Designing a small binder for the ribosomal silencing factor RsfS

A tryptophan sits on a strand of our target, offering a broad ring for a binder to lean on. The target is the ribosomal silencing factor RsfS from Erysipelothrix sp., and we approach it with a 73-residue minibinder.

Target sequence: MNNLILEKTIKVLQDKLAKEINIIDFQKENPFTDYFVICETGSQRQIDAVLSGFNELRKKEEIEIRDIDGKASSGWVAIDLYDVVVHVFDKETRNHYEIDKLFYKYPQKMVKEDVSDLS

Starting binder: QEVIRKLRLVARTIKVQGAIRFIDVFAAFAEFLQETEEDPNFDEKVELAFEAFEAYRNGDAELVEELIEKLAQ

In silico complex, binder last:
Amino acid sequence: MNNLILEKTIKVLQDKLAKEINIIDFQKENPFTDYFVICETGSQRQIDAVLSGFNELRKKEEIEIRDIDGKASSGWVAIDLYDVVVHVFDKETRNHYEIDKLFYKYPQKMVKEDVSDLS
Amino acid sequence: QEVIRKLRLVARTIKVQGAIRFIDVFAAFAEFLQETEEDPNFDEKVELAFEAFEAYRNGDAELVEELIEKLAQ
């Protein structure tokens, strides 16, 4: 994984215990973004924690956030980092939309739960 | 077709209200793509959807509507 924004995104999600983190690589064929990062949390409170993590990342790492859209209470939030768009779902909403399936034609990689590989 | 009706409502909302959340736009497109997943031109529909997302991000409500009407065909 050679994208700095993508690496930092994954770290935030893992630190906030987001699960089933999937990376969709649009191979620069997408006019909107280069990557979707799709994940789920166990609760709307965890979605809020993820949002706090991205706000912290923006402040500490000078990472630019174009927009944060949606609400934790709706079970879906999108975080637009220009080259990466993060979709944070609760489980029910993720199962409803099945975004991963819609883009099956593009390369996808599930992130392992432990970045350090210390299982 | 219910998903096409929802997409057209999105286009109208963008033009009339001037502000609609990206996630609401994306949700309407996702439902449309789910219902048309088996279409032989599904890949083209996905490409049009991303063009619409970019148009929406750029504030081009007319292009969003044009792209939605292409999807409806």

That tryptophan is Trp76. At the start, the binder's second helix runs past it, from the target's Asp69 to Tyr97 and Leu102, while the third helix meets the target's Phe32 and Phe103. Every structure here is computed, and every change in binding is a model's assessment of the interface, with nothing measured. Each candidate is built on the best design so far, the current lead, and every swap is in the binder.

1. We begin with Phe26 to Leu and Glu37 to Arg, and against the starting design, predicted binding is better. In the second helix, leucine keeps the target's Trp76 and His87 but gives up Phe36 and Ile99. In the following loop, arginine forfeits a salt bridge to the target's Lys101. These losses don't explain the gain, and we can't credit either swap alone. Both go forward.

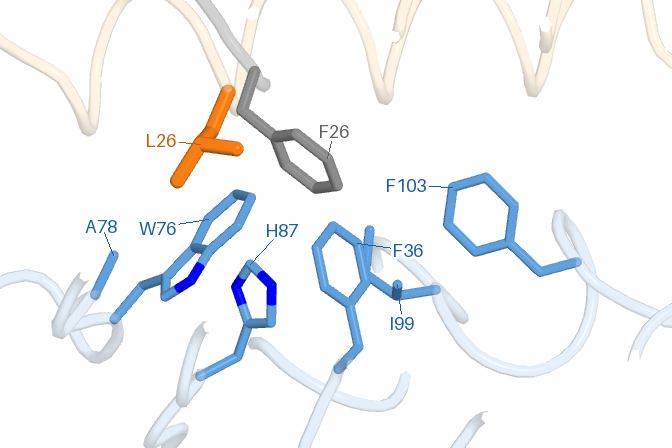
Phe26 to Leu near the target's Phe36, Trp76, His87 and Ile99, with the old side chain gray, the new one orange and target residues blue. Here and below, any dashes link polar atoms that lie close in one sampled model; some don't hold up in repeat predictions, and the text doesn't count them.

2. With Glu31 to Lys and Phe42 to Met, the model says binding is probably far weaker. The glutamate lies against the target's Tyr97, and the phenylalanine against Leu102 and Tyr104. Reversing the charge or removing the ring could matter, but no reliable pose emerges to tell us. The lead stands.

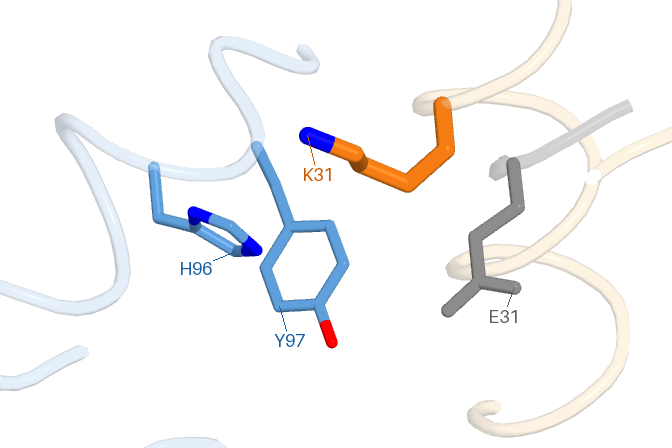
Glu31 to Lys beside the target's His96 and Tyr97.

3. Phe22 to Leu with Phe53 to Leu should, by prediction, bind more tightly than the current lead. Position 22, in the second helix, trades the target's Phe32 and Ala78 for Asp67 and keeps its backbone hydrogen bond to Asp69. Position 53, in the third, still rests on Phe32. Apparently neither needs a ring, and we keep both leucines.

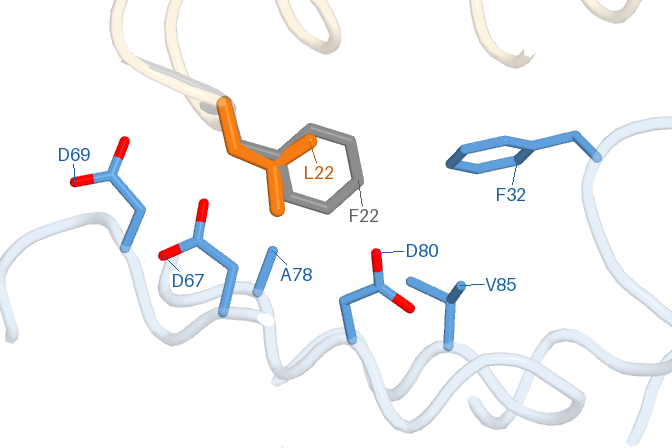
Phe22 to Leu among the target's Phe32, Asp67, Asp69 and Ala78.

4. Judged against the current lead, Phe50 to Thr with Glu54 to Ile diminishes predicted binding. The binder's Phe50 nestles among the target's Phe26, Asn30, Pro31, Phe32, Phe36 and Phe103, whereas threonine only grazes Asn30 and Tyr106. Isoleucine meets Asn30 and Pro31, leaving Phe32. Emptying that aromatic pocket is the likelier cost. We drop both swaps.

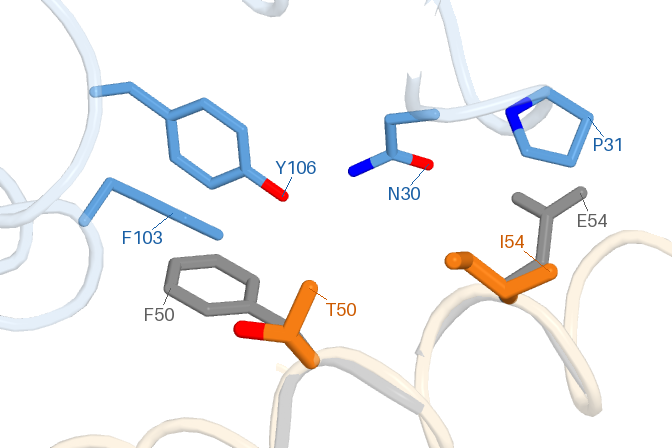
Phe50 to Thr and Glu54 to Ile near the target's Asn30, Pro31 and Phe103, with the old binder laid onto the new pose.

5. Next come Glu54 to Met and Arg57 to His, and the model judges binding worse. The third helix's arginine forms a salt bridge with the target's Asp80 and hydrogen bonds with Phe32 and Arg66. Histidine, shorter and mostly neutral, merely rests on Phe32. Methionine moves to Asn30, the pose shifts, and the binder's Leu22 lets go of Asp69. The lost polar network may be responsible. Neither swap stays.

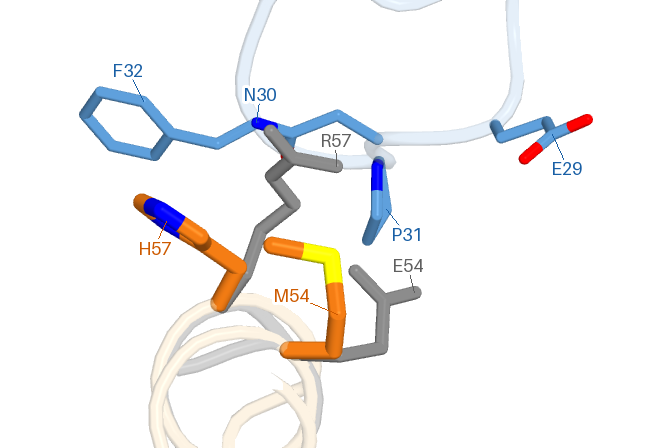
Arg57 to His and Glu54 to Met near the target's Asn30, Pro31 and Phe32, with the old binder laid onto the new pose.

6. Glu31 to Asp with Phe50 to Trp probably binds less strongly, the prediction says. Aspartate's shorter reach loses a hydrogen bond to the target's Tyr97. Tryptophan retains most of the pocket but loses Pro31, perhaps fitting awkwardly. Either could be at fault, and the lead is unchanged.

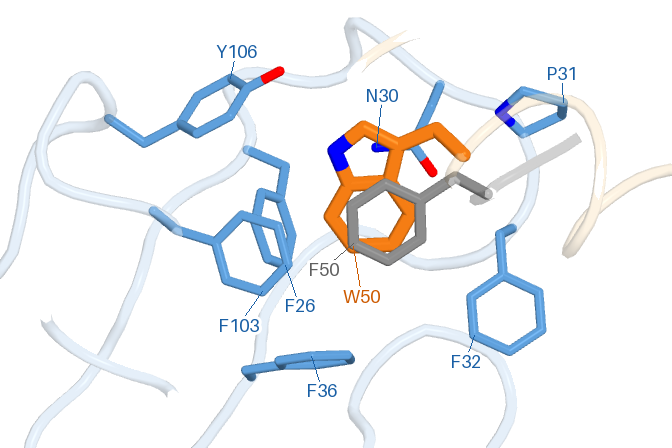
Phe50 to Trp amid the target's Phe26, Pro31, Phe32, Phe36 and Phe103.

7. Gln34 to Leu, on its own, should give tighter binding in the model. This second-helix glutamine hydrogen bonds to the backbone of the target's His96 and Tyr97; leucine only brushes them and Leu102. Elsewhere, the binder's Arg57 picks up Tyr82. The local contacts don't explain the gain, though leucine may steady the helix. This becomes our lead.

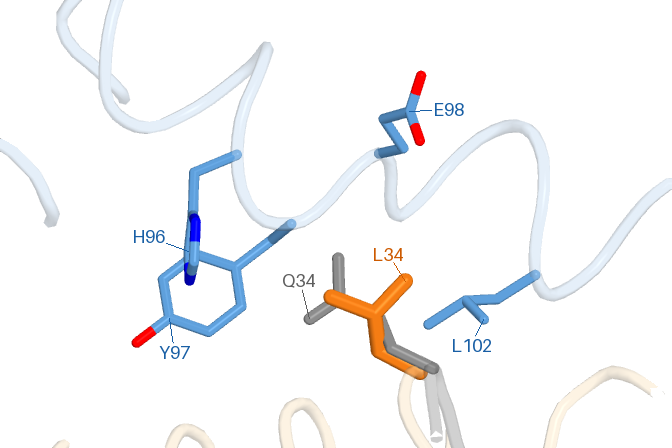
Gln34 to Leu beside the target's His96, Tyr97 and Leu102.

8. Compared with that lead, Leu26 to Tyr with Phe50 to Tyr sharply diminishes predicted binding. The leucine lies on the target's Trp76 and His87, and the phenylalanine fills the aromatic pocket. Burying unpaired hydroxyls could be costly, but without a trustworthy pose that remains a guess. We discard the pair.

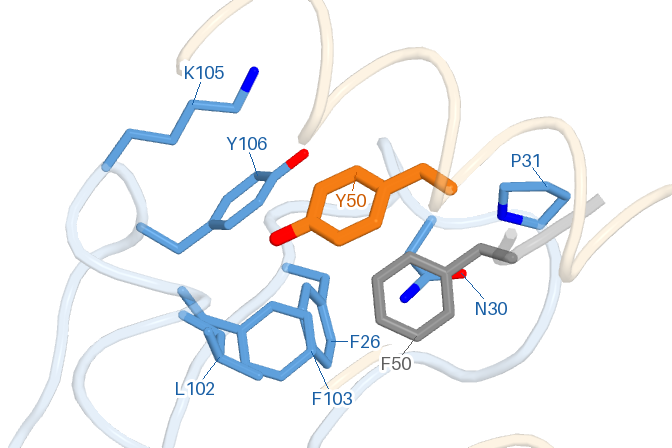
Phe50 to Tyr near the target's Phe26, Asn30, Pro31 and Phe103.

9. This candidate combines Leu26 to Asn, Leu34 to Phe and Glu54 to Val, and its computed binding is far worse. Asparagine keeps the target's Trp76 but loses His87. Phenylalanine only skims Tyr97, Glu98 and Leu102, while valine adds Phe32 to Pro31. A polar amide against Trp76 is a plausible culprit, though nothing isolates it. None goes forward.

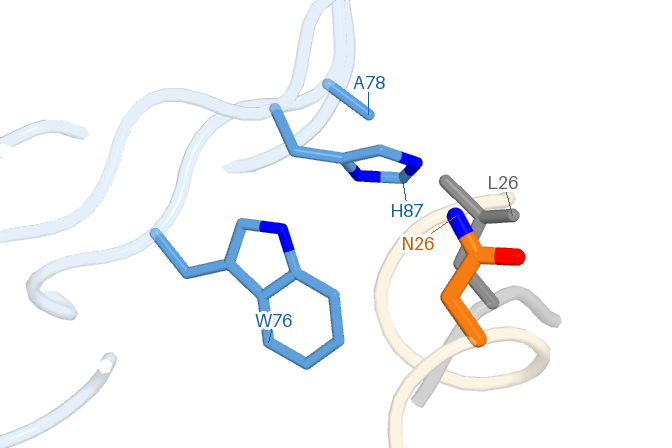
Leu26 to Asn beside the target's Trp76, Ala78 and His87.

10. Ile23 to Lys probably binds far less strongly, according to the model. Early in the second helix, lysine preserves the backbone hydrogen bond to the target's Asp69 and the contact with Trp76, but loses Gly70. So small a change hardly explains so large a fall. Isoleucine stays.

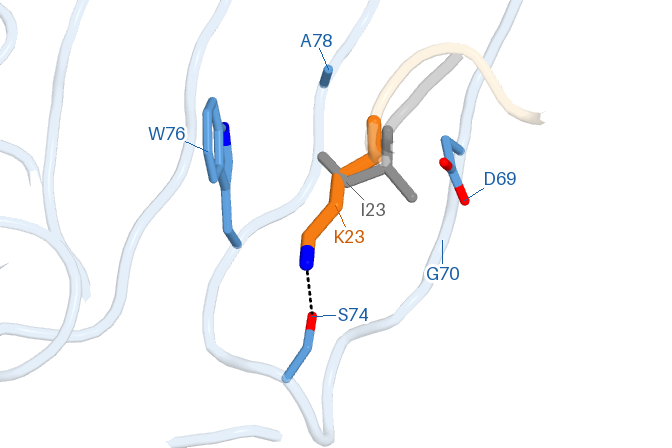
Ile23 to Lys near the target's Asp69, Gly70 and Trp76.

11. Glu47 to Arg, Glu51 to Gln and Glu54 to Ala together should raise predicted affinity. Along the third helix, position 47 still has no stable partner, 51 still grazes the target's Pro31, and 54 still rests on it. The binder's Phe42 gains contact with Leu102. Shedding negative charge may help, but the contacts don't settle it. We adopt all three.

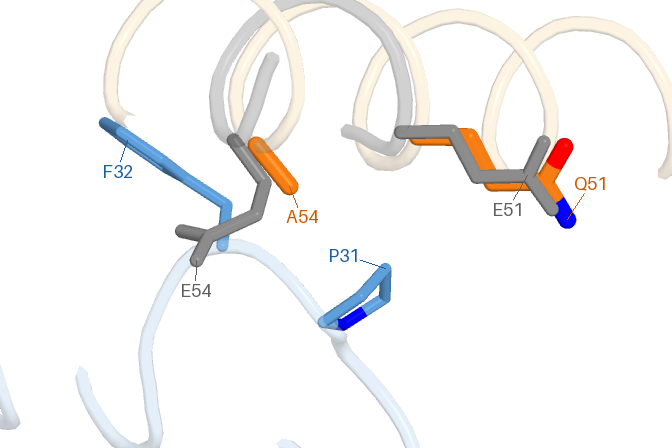
Glu54 to Ala and Glu51 to Gln by the target's Pro31 and Phe32.

12. Against the new lead, Leu33 to Ile reduces computed binding. This second-helix leucine touches the target's Leu102 and Phe103. Isoleucine reaches only Leu102, and the binder's Phe42 loses that residue. Branching nearer the backbone seems to spoil the fit, so we keep leucine.

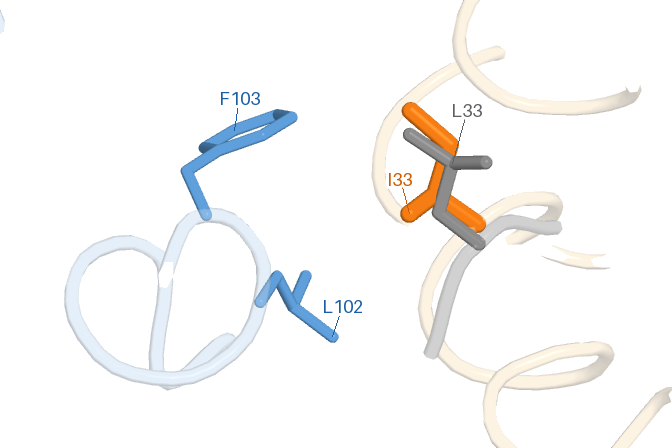
Leu33 to Ile against the target's Leu102 and Phe103.

13. Ile23 to Lys returns, and predicted binding is judged about equivalent. This time lysine keeps the target's Gly70 along with Asp69 and Trp76. The earlier fall may therefore reflect a different background or the model's variability. The lead holds.

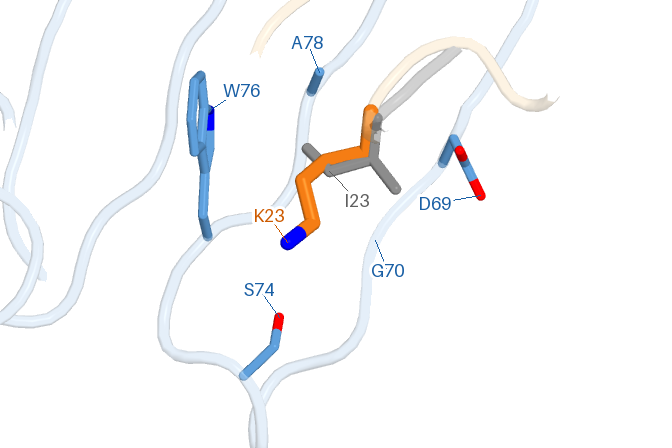
Ile23 to Lys with the target's Asp69, Gly70 and Trp76.

14. Arg57 to Lys probably binds about as strongly in the model. Lysine gives up a hydrogen bond to the target's Arg66 and packing on Tyr82, yet keeps the Asp80 salt bridge and the hydrogen bonds to the Phe32 and Tyr82 backbone. A long, positive side chain seems sufficient. We stay with arginine.

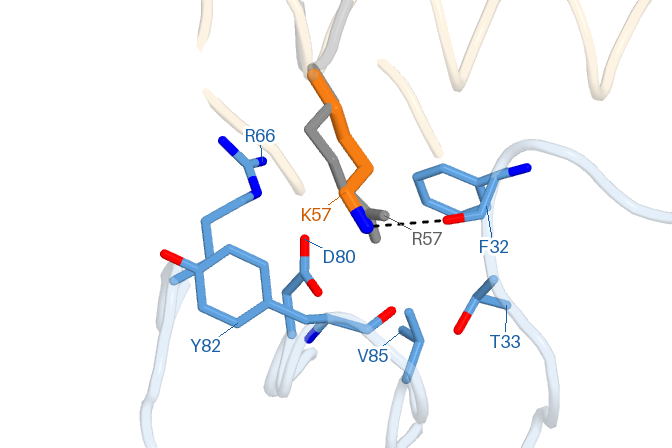
Arg57 to Lys among the target's Phe32, Arg66, Asp80 and Tyr82.

15. Ile23 to Lys with Ala27 to Gly should, as modelled, bind less tightly. Lysine retains isoleucine's partners. Alanine lightly touches the target's Trp76 and Tyr97, and glycine only Trp76. Glycine can loosen a helix, but the contacts say little here. Both are set aside.

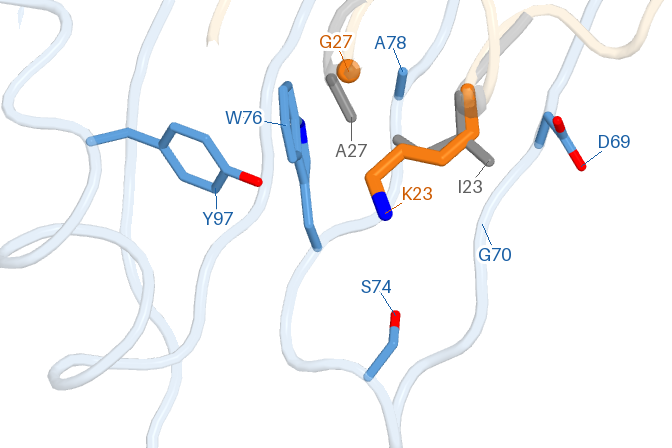
Ile23 to Lys and Ala27 to Gly near the target's Asp69, Trp76 and Tyr97.

16. Relative to the current lead, Val16 to Glu with Ala27 to Gly leaves predicted binding about unchanged. Position 16, in the first helix, makes no lasting target contact, and glycine still brushes the target's Trp76 and Tyr97. Glycine thus appears tolerable here, so the previous loss may belong to the combination. The lead stays.

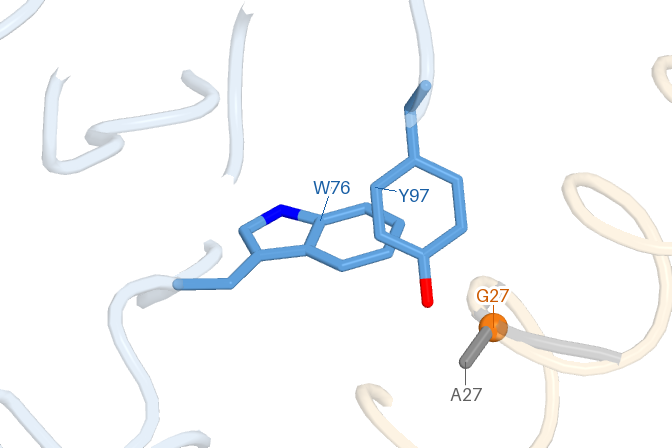
Ala27 to Gly beside the target's Trp76 and Tyr97.

17. For Val46 to Ile with Leu71 to Thr, computed binding comes out worse. Position 46, in the third helix, still meets the target's Phe103, and 71, in the fourth, has no steady partner. The binder's Asp43 loses packing on Lys105, and its Arg57 a hydrogen bond to Tyr82. Extra bulk may nudge the helix, or threonine may weaken the fold. We keep neither.

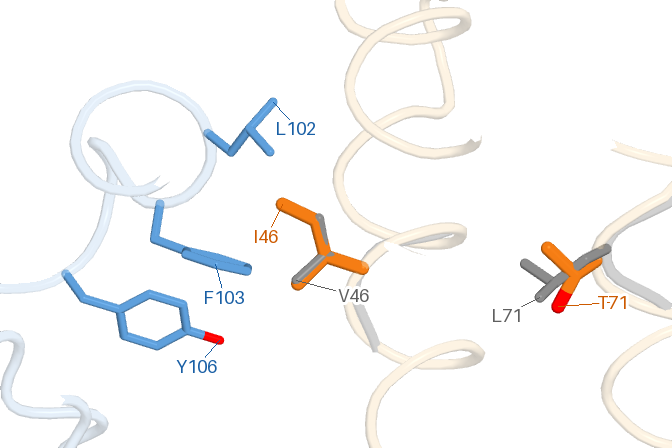
Val46 to Ile and Leu71 to Thr, with the target's Leu102, Phe103 and Tyr106.

The best design, then, is candidate 11, with a confidently modelled interface and far better predicted binding than the start. It carries leucines at 22, 26, 34 and 53, arginines at 37 and 47, Gln51 and Ala54.

Final binder: QEVIRKLRLVARTIKVQGAIRLIDVLAAFAEFLLETREDPNFDEKVRLAFQALAAYRNGDAELVEELIEKLAQ

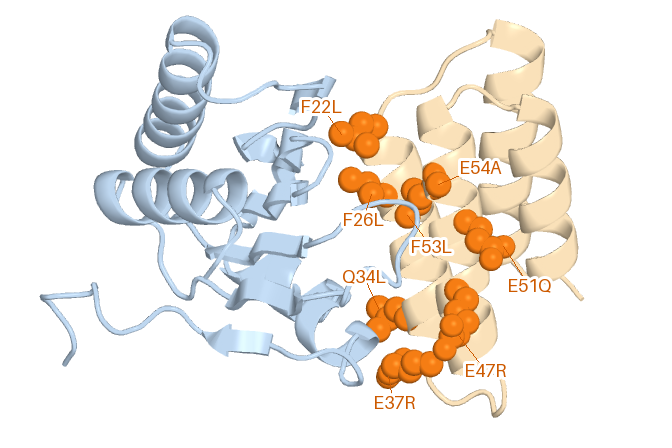
The whole final complex, with the target pale blue, the binder pale orange and side chains that differ from the start as orange spheres.

So what does this target want? The predictions favor a hydrophobic face with polar anchors at its edges. The binder's Phe50 fills the aromatic pocket, its Leu26 and Ile23 cover the target's Trp76, and its Leu33 and Val46 meet Phe103. Leucine serves at binder positions 22, 34 and 53, and alanine is enough at 54. For anchors, the predictions favor backbone hydrogen bonds from 22 and 23 to the target's Asp69, glutamate at 31 for Tyr97, and arginine or lysine at 57 for Asp80.

They argue against isoleucine at 33, and leave lysine at 23 a gamble. Avoid also, more tentatively because these swaps came in company, polar side chains at 26, threonine, tyrosine or tryptophan at 50, lysine or aspartate at 31, and histidine at 57.